Substitutions in a nanobody against a DUF5659 domain protein

The target is a DUF5659 domain-containing protein from a Pseudomonadota bacterium.

Target sequence: MPPQGKITTTDIFKGAYFLCCGCDLDSIAFNRTVRNVQIAEFWIKGADIEVLDRDYRSGKARINPLQFREALNHLRDLLFKAKDERKRRESE

Starting nanobody, numbered sequentially along the chain: QVQLVESGGGSVQAGGSLRLSCAASGTTDSLYMMGWFRQAPGKEREGVAALVAASGRTYYADSVKGRFTVSLDNAKNTVYLQMNSLKPEDTALYYCAARRLFGSQWDKPEKFSYWGQGTQVTVSA

Structure prediction before any mutation:
């Protein structure tokens, strides 16, 4: 079985779009910008990820807005959980 | 709560076609994926086809690609499985399933929370 593609994004809306397209959230990583601001990176894996990314960037994406809202809320919840787990590990 | 009711099963000769329907009712707005599983006597339940409601993204088992088509009618909250070029090995009890969990594992029964009662499909040689 061929491996699925991977992509990273700091755009949570793009992350939600990938979920709506059947992709998996692999992990959330935390990095700093050039201005030393902490930012979350969503690591996404899925089939046809390059095509999905192109559709998003070119305005060809078509998704159900109610389902998009649910996906976005899901990622926000996971982000909160990841931040909480990071904070707990740092205090150990 | 979500209730799933299958229909459309029956007996058909090899090479024939059937269309299964699965009507969903209840709190269906947040269902992420709907799909079809099947189980033949003495075999494990296997994924046949699935559809991601938000995008229309579909998945198929290798054994049914090109012959079966899954689709969704959002207005009726109904998922269909069009089965063409049927073979005796397609004989099984077919189940409609649905889930709210995100993810790509479309063919894992343990990922699905809602199940229909099943509809029998029998394909004669």
């Amino acid at each position: 079985m061929p491996p699925q593609g991977k992509i990273t994004t700091t755009d949570i809306f793009k992350g939600a779009y990938f979920l709506c397209c059947g992709c998996d959230l692999d992990s959330i990583a935390f990095n700093r910008t050039v201005r030393n601001v902490q930012i979350a990176e969503f690591w996404i894996k899925g089939a046809d990820i390059e095509v999905l990314d192109r559709d998003y960037r070119s305005g060809k994406a078509r998704i159900n807005p109610l389902q998009f809202r649910e996906a976005l809320n899901h990622l926000r919840d996971l982000l909160f959980k990841a931040k909480d787990e990071r904070k707990r590990r740092e205090s150990e | 709560q979500v209730q799933l009711v299958e229909s459309g099963g029956g007996s058909v000769q090899a090479g024939g076609s059937l269309r299964l329907s699965c009507a969903a009712s209840g709190t269906t707005d947040s269902l992420y994926m709907m799909g079809w599983f099947r189980q033949a006597p003495g075999k494990e339940r296997e994924g046949v086809a699935a559809l991601v409601a938000a995008s229309g993204r579909t998945y198929y088992a290798d054994s049914v690609k090109g012959r079966f088509t899954v689709s969704l009618d959002n207005a009726k909250n109904t998922v269909y499985l069009q089965m063409n070029s049927l073979k005796p090995e397609d004989t099984a009890l077919y189940y409609c399933a649905a889930r709210r969990l995100f993810g790509s594992q479309w063919d894992k029964p343990e990922k699905f929370s809602y199940w229909g009662q099943g509809t029998q499909v029998t394909v004669s040689a």

All structures and effects here are computed rather than measured, and come from comparing predicted interfaces.

The first mutant carries Leu31Phe in CDR1 and is predicted to weaken binding. Leu31 uses its backbone to hydrogen bond with the target's Gln67, and with phenylalanine there the nanobody has no reliable modelled placement. Phenylalanine has the same backbone groups, so the contact alone does not explain the setback. The design keeps Leu31.

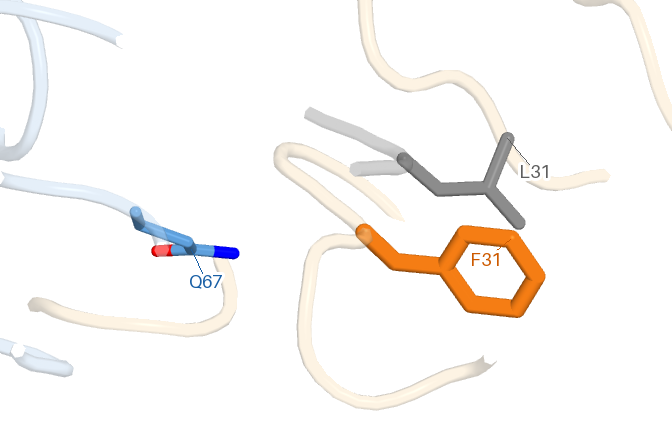
Leu31Phe beside the target's Gln67, with the old side chain in gray, the new one in orange and target residues in blue. Only one of the repeated predictions is pictured each time, with dashes for its possible hydrogen bonds; a bond that most other predictions lack is treated as absent in the text.

Ser55Asn in CDR2, paired with Ser104Asn in CDR3, ranks worse than the starting design. Ser55 hydrogen bonds to the backbone of the target's Cys20 and rests against Cys21, while Ser104 bonds to the target's Asp24 through both backbone and side chain. The mutant's position on the target is uncertain. Asparagine can also make hydrogen bonds, but its longer reach may suit one or both sites poorly.

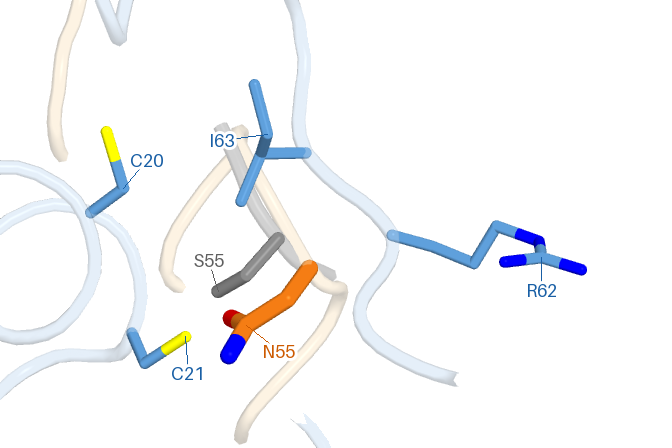
Ser55Asn with the target's Cys20, Cys21, Arg62 and Ile63.

With Asp29Arg in CDR1 and Phe102Tyr in CDR3, predicted binding is much stronger. Phe102 lies against the target's helical residues Leu19, Glu70, Ala71 and His74. Tyrosine keeps the packing with Leu19, Ala71 and His74 and adds a hydrogen bond to the backbone of Ala71, a natural use for a hydroxyl on the tip of the ring. Arg29 retains the backbone bond to the target's Gln67 but gives up aspartate's packing on Leu66, and the nanobody's Ser30 loses touch with the target's Glu70.

The added bond is a plausible source of the gain, as is removing a negative charge from a loop near Glu70, but the pair does not separate them. Both substitutions are carried forward as the best design so far.

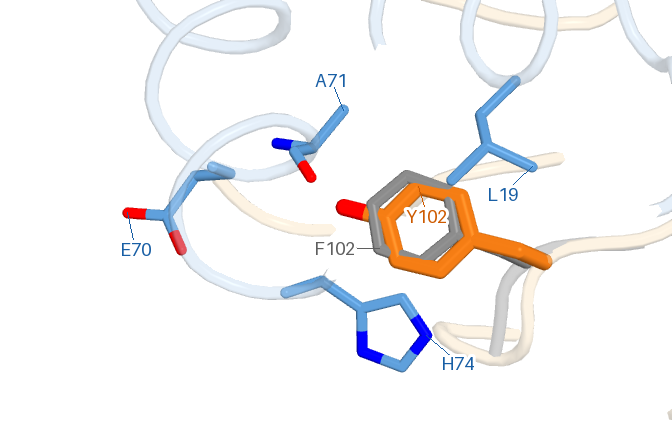
Phe102Tyr among the target's Leu19, Glu70, Ala71 and His74.

Ala53Val, in CDR2, comes out far behind in the prediction. Ala53 only grazes the target's Gln67, and the valine mutant has no dependable binding position. The branched side chain may disturb the loop as it sits in this design, although so faint a contact offers little explanation. Alanine stays.

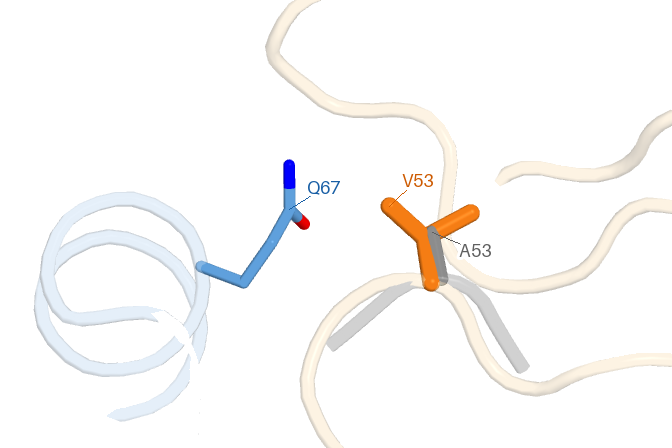
Ala53Val next to the target's Gln67.

One residue along, Ala54Arg is predicted to weaken binding greatly. Ala54 nestles against the target's Cys20 and Gln67, and its backbone hydrogen bonds to Gln67 and to the backbone of Asn64. Such bonds require the chains to approach closely, which probably leaves little space for a long, charged side chain. No convincing complex emerges with arginine.

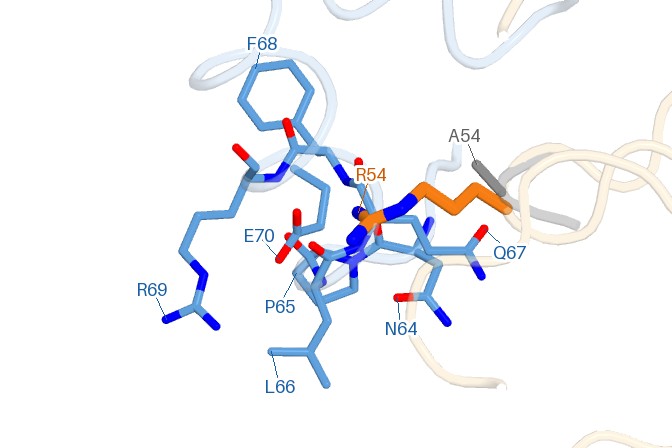
Ala54Arg laid onto the earlier design's pose, with the target's Asn64 through Glu70.

The next mutant combines Ser55Leu with Trp106Arg in CDR3, and the modelled interface deteriorates sharply. Leucine lacks the hydroxyl that lets Ser55 bond to the backbone of the target's Cys20, and it brings more bulk beside Cys21. Trp106 has no consistent contact with the target, though a large aromatic residue can support its own loop. Either substitution could be why this mutant finds no settled position.

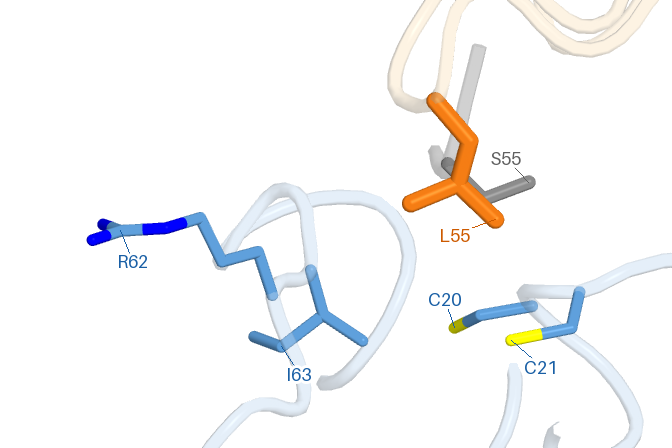
Ser55Leu with the target's Cys20, Cys21, Arg62 and Ile63.

Ala53Pro together with Tyr102Met ranks far worse than the best design so far. Methionine removes the ring that lies on the target's Leu19, Ala71 and His74, along with the hydroxyl that reaches the Ala71 backbone. Proline replaces a residue that hardly meets the target's Gln67, but it restricts the backbone right beside the closely fitted Ala54. The complex cannot be modelled with confidence, and both changes are suspects.

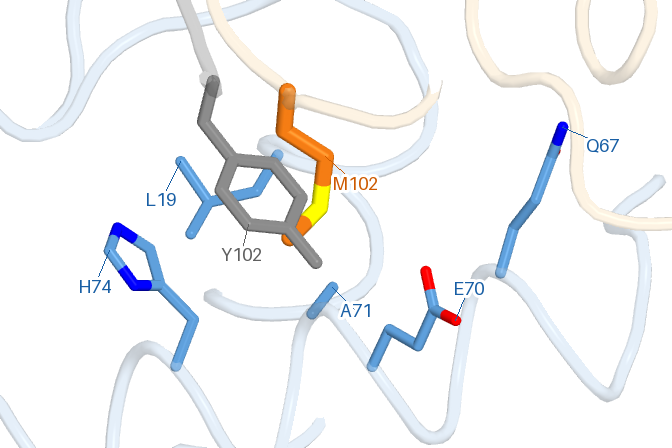
Tyr102Met with the target's Leu19, Gln67, Glu70, Ala71 and His74.

Predicted binding is also much weaker for Tyr32Pro in CDR1 with Tyr102Phe. Tyr32 hydrogen bonds to the backbone of the target's Leu19 and Gly22, which proline has no side-chain group to do. Phenylalanine at 102 keeps the ring but gives up the bond to the target's Ala71. The mutant has no clear placement. Since the starting design binds with Phe102 in the model, proline seems the likelier cause, though it is not tested alone.

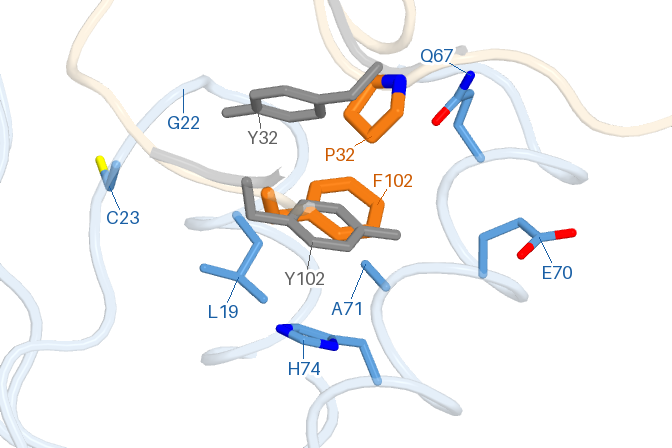
Tyr102Phe and Tyr32Pro with the target's Leu19, Gly22, Cys23, Gln67, Glu70, Ala71 and His74.

Tyr32Ile and Ser104Gly leave the design far behind in the prediction, with no trustworthy pose. Isoleucine cannot replace the tyrosine's bonds to the backbone of the target's Leu19 and Gly22. Glycine removes the serine hydroxyl that meets the target's Asp24 and makes CDR3 more flexible. Polar anchors thus disappear from two loops at once, and their separate costs are unknown.

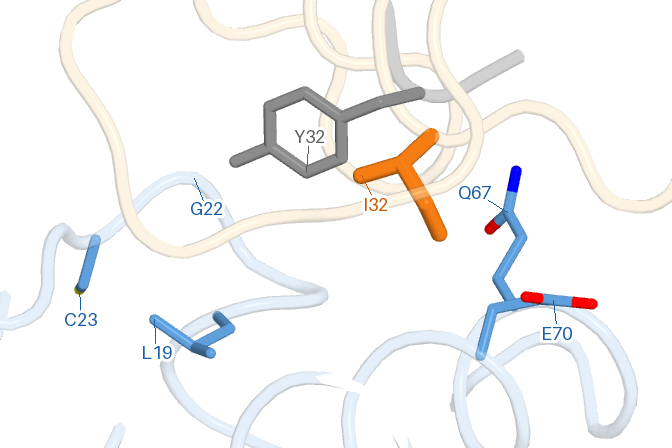
Tyr32Ile with the target's Leu19, Gly22, Cys23, Gln67 and Glu70.

For the CDR3 neighbours Gly103Ser and Ser104Thr, the ranking is far worse. Gly103 skims the target's Gly22, Cys23 and Asp24, and Ser104 bonds to Asp24, which lies in a strand. Threonine keeps a hydroxyl, yet the mutant's placement is unreliable. Each substitution adds bulk where the loop runs close to the target, so crowding or a changed backbone shape may be responsible.

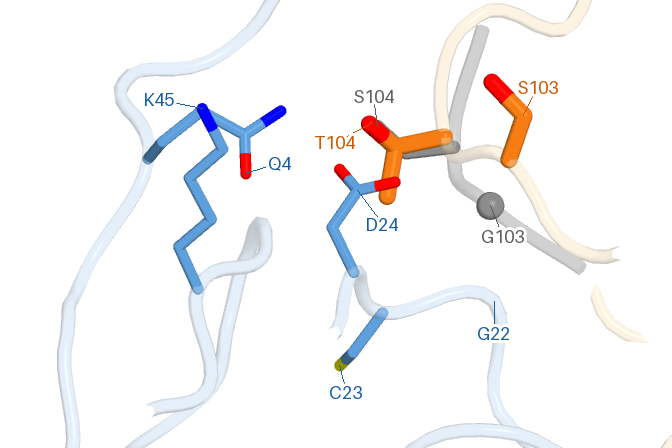
Ser104Thr and Gly103Ser laid onto the earlier design's pose, with the target's Gln4, Gly22, Cys23, Asp24 and Lys45.

Ser55Thr on its own is predicted to weaken binding severely. Threonine could in principle preserve the bond to the backbone of the target's Cys20, and it adds only a methyl group beside Cys21, but the nanobody no longer docks convincingly. Read alongside the asparagine and leucine mutants, this suggests that the site needs serine's small size as well as its hydroxyl.

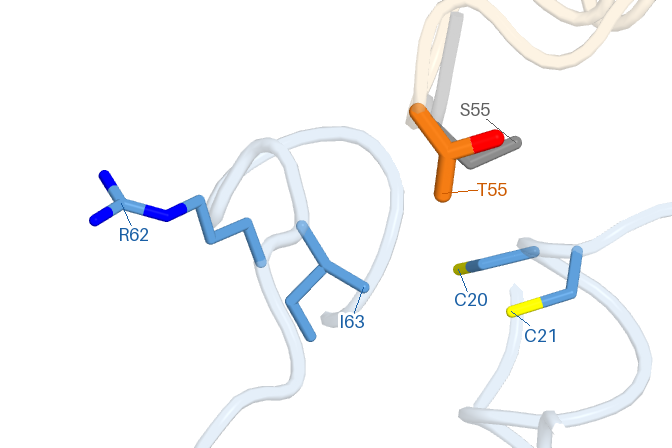
Ser55Thr with the target's Cys20, Cys21, Arg62 and Ile63.

With Tyr102Met as the only substitution, the modelled interface deteriorates badly. The tyrosine's packing on the target's Leu19, Ala71 and His74 and its bond to the Ala71 backbone give way to an uncertain pose. Methionine is hydrophobic, but a thin, flexible chain probably cannot cover this helical surface as a flat ring does. This substitution could by itself account for the earlier result with Ala53Pro, so that mutant says little about proline.

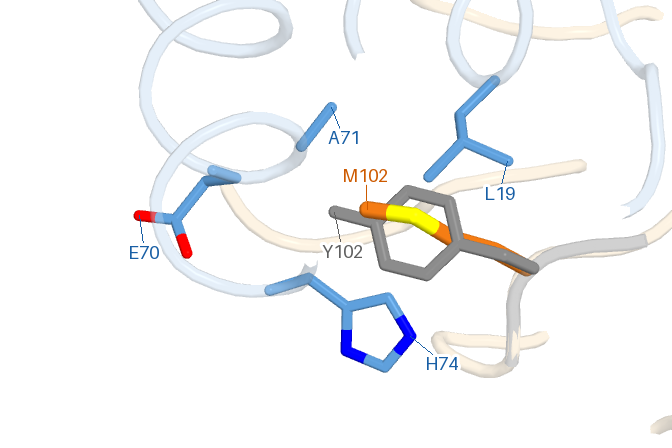
Tyr102Met with the target's Leu19, Glu70, Ala71 and His74.

Ala54Val with Arg57Tyr, both in CDR2, comes out well behind the best design so far. Valine adds branches where alanine fits against the target's Cys20 and Gln67. Arg57 forms a salt bridge with the target's Asp48 and hydrogen bonds to the backbone of Cys21 and Ala47, and a neutral tyrosine cannot supply that charge pairing. The model finds no firm placement, which could reflect crowding, the missing charge or both.

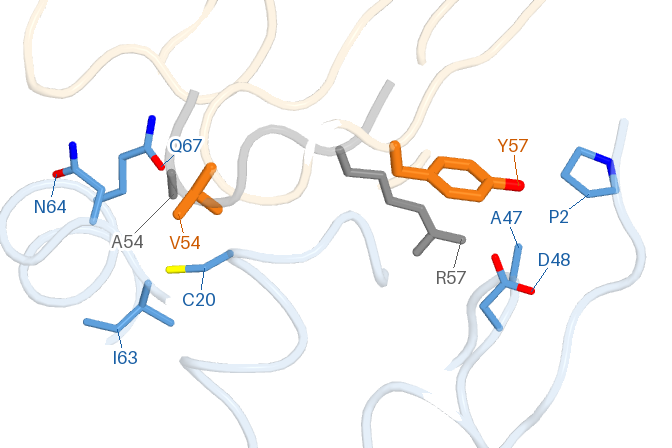
Ala54Val and Arg57Tyr with the target's Pro2, Cys20, Ala47, Asp48, Ile63, Asn64 and Gln67.

Val52Leu in CDR2 is predicted to strengthen binding. Valine only brushes the target's Cys20 and Gly22, whereas leucine, longer by a carbon, packs against Cys21 and Gly22. It appears to fill space that valine leaves open.

Other contacts shift too. The nanobody's Arg29, Ser30 and Ala53 now pack against the target's Leu66, Glu70 and Gln67, respectively. Leu31 and Ala54 lose their backbone bonds to Gln67, and Tyr32 loses its bond to Gly22. The better packing seems to outweigh those losses, and Leu52 joins the best design so far.

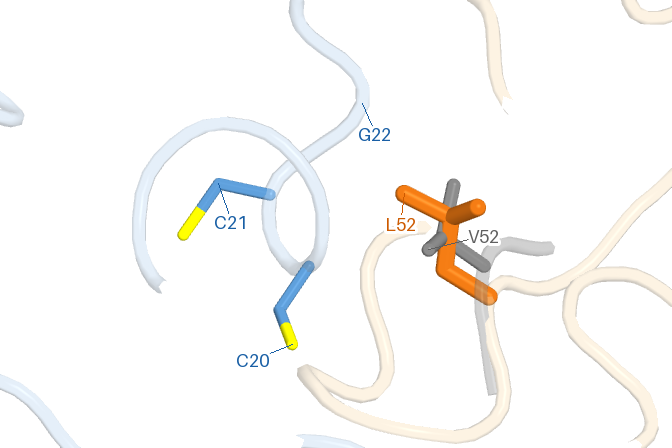
Val52Leu with the target's Cys20, Cys21 and Gly22.

Ala53Val, this time with Tyr59Ile in CDR2, ranks better. Valine packs on the target's Gln67, as alanine does before the change. Tyr59 has only a glancing contact with the target's Cys21 and Gly22, and isoleucine has no lasting one. The nanobody's Arg57 gains packing against Cys21 and the target's own Leu52, while Ser30 slips off Glu70 again.

The same valine ranks far worse in its earlier setting, so its effect appears to depend on its neighbours. The nanobody's Leu52 or Ile59 may let the loop accommodate it, or Ile59 may supply the gain by freeing Arg57 to settle closer. Neither substitution can take the credit alone, and both are kept.

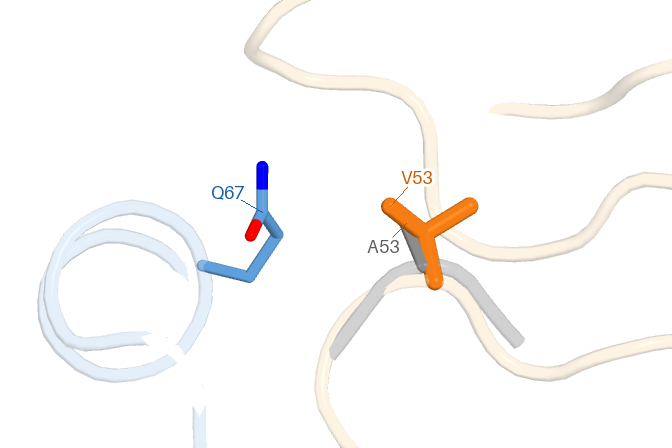
Ala53Val beside the target's Gln67.

Leu101Pro and Gly103Thr, both in CDR3, make predicted binding much weaker. Neither leucine nor proline at 101 holds a contact with the target. Gly103 lightly touches the target's Gly22, Cys23 and Asp24, threonine brushes only Asp24, and the nanobody's Ser30 regains Glu70. These small shifts do not explain so large a drop. Restricting the backbone on both sides of Tyr102 may strain the loop, and the design keeps Leu101 and Gly103.

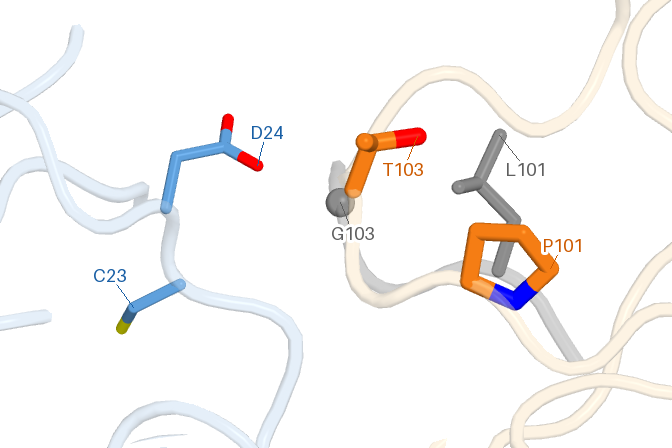
Gly103Thr and Leu101Pro with the target's Cys23 and Asp24.

Ser30Thr in CDR1 leaves predicted binding essentially unchanged. Serine has no stable contact in this design, and threonine packs against the target's Glu70. That contact has come and gone without tracking the ranking, so it probably contributes little. Serine is retained.

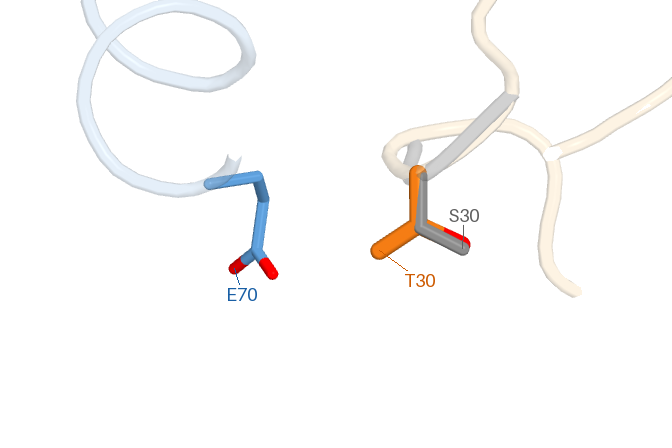
Ser30Thr beside the target's Glu70.

The best design overall carries Asp29Arg, Val52Leu, Ala53Val, Tyr59Ile and Phe102Tyr. It ranks far better than the starting nanobody, and its interface is predicted with confidence.

Final sequence: QVQLVESGGGSVQAGGSLRLSCAASGTTRSLYMMGWFRQAPGKEREGVAALLVASGRTIYADSVKGRFTVSLDNAKNTVYLQMNSLKPEDTALYYCAARRLYGSQWDKPEKFSYWGQGTQVTVSA

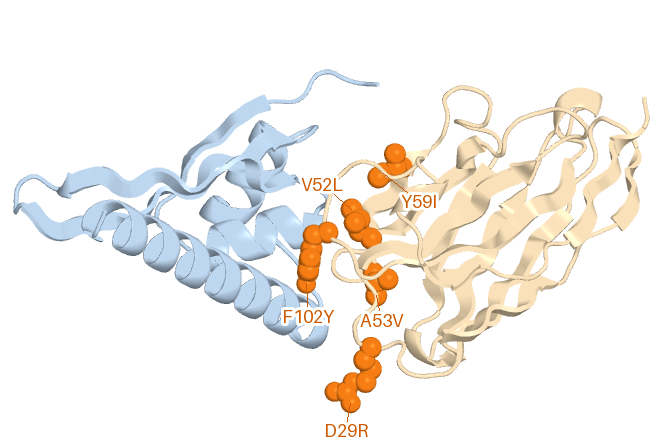
The whole final complex, with the target in pale blue, the nanobody in pale orange and the side chains that differ from the start as orange spheres.

The predictions favor a binder that fits closely around the target's Leu19 to Asp24 and the helical face from Leu66 to His74. They favor an aromatic ring at nanobody position 102, with tyrosine covering the target's Leu19, Ala71 and His74 and bonding to the backbone of Glu70 and Ala71 in the final model. Tyr32 both packs on Leu19 and bonds to its backbone, and Ser104 offers a small hydroxyl to Asp24. Arg29 rests on Leu66 and holds Gln67 through its backbone.

In CDR2, the predictions favor leucine at 52 to reach the target's Cys21 and Gly22, alanine at 54 to allow the backbone pairing with Asn64, and serine at 55 to bond to the Cys20 backbone. Arg57 provides the positive charge opposite Asp48. Valine at 53, against Gln67, is favored only in the company of Leu52 and Ile59.

The changes to avoid, on these predictions, are larger side chains at 54 and 55, phenylalanine at 31 and methionine in place of the ring at 102. Replacing Tyr32, Arg57, Gly103 or Ser104, or putting proline into the loops, also ranks poorly, though that evidence comes only from paired substitutions.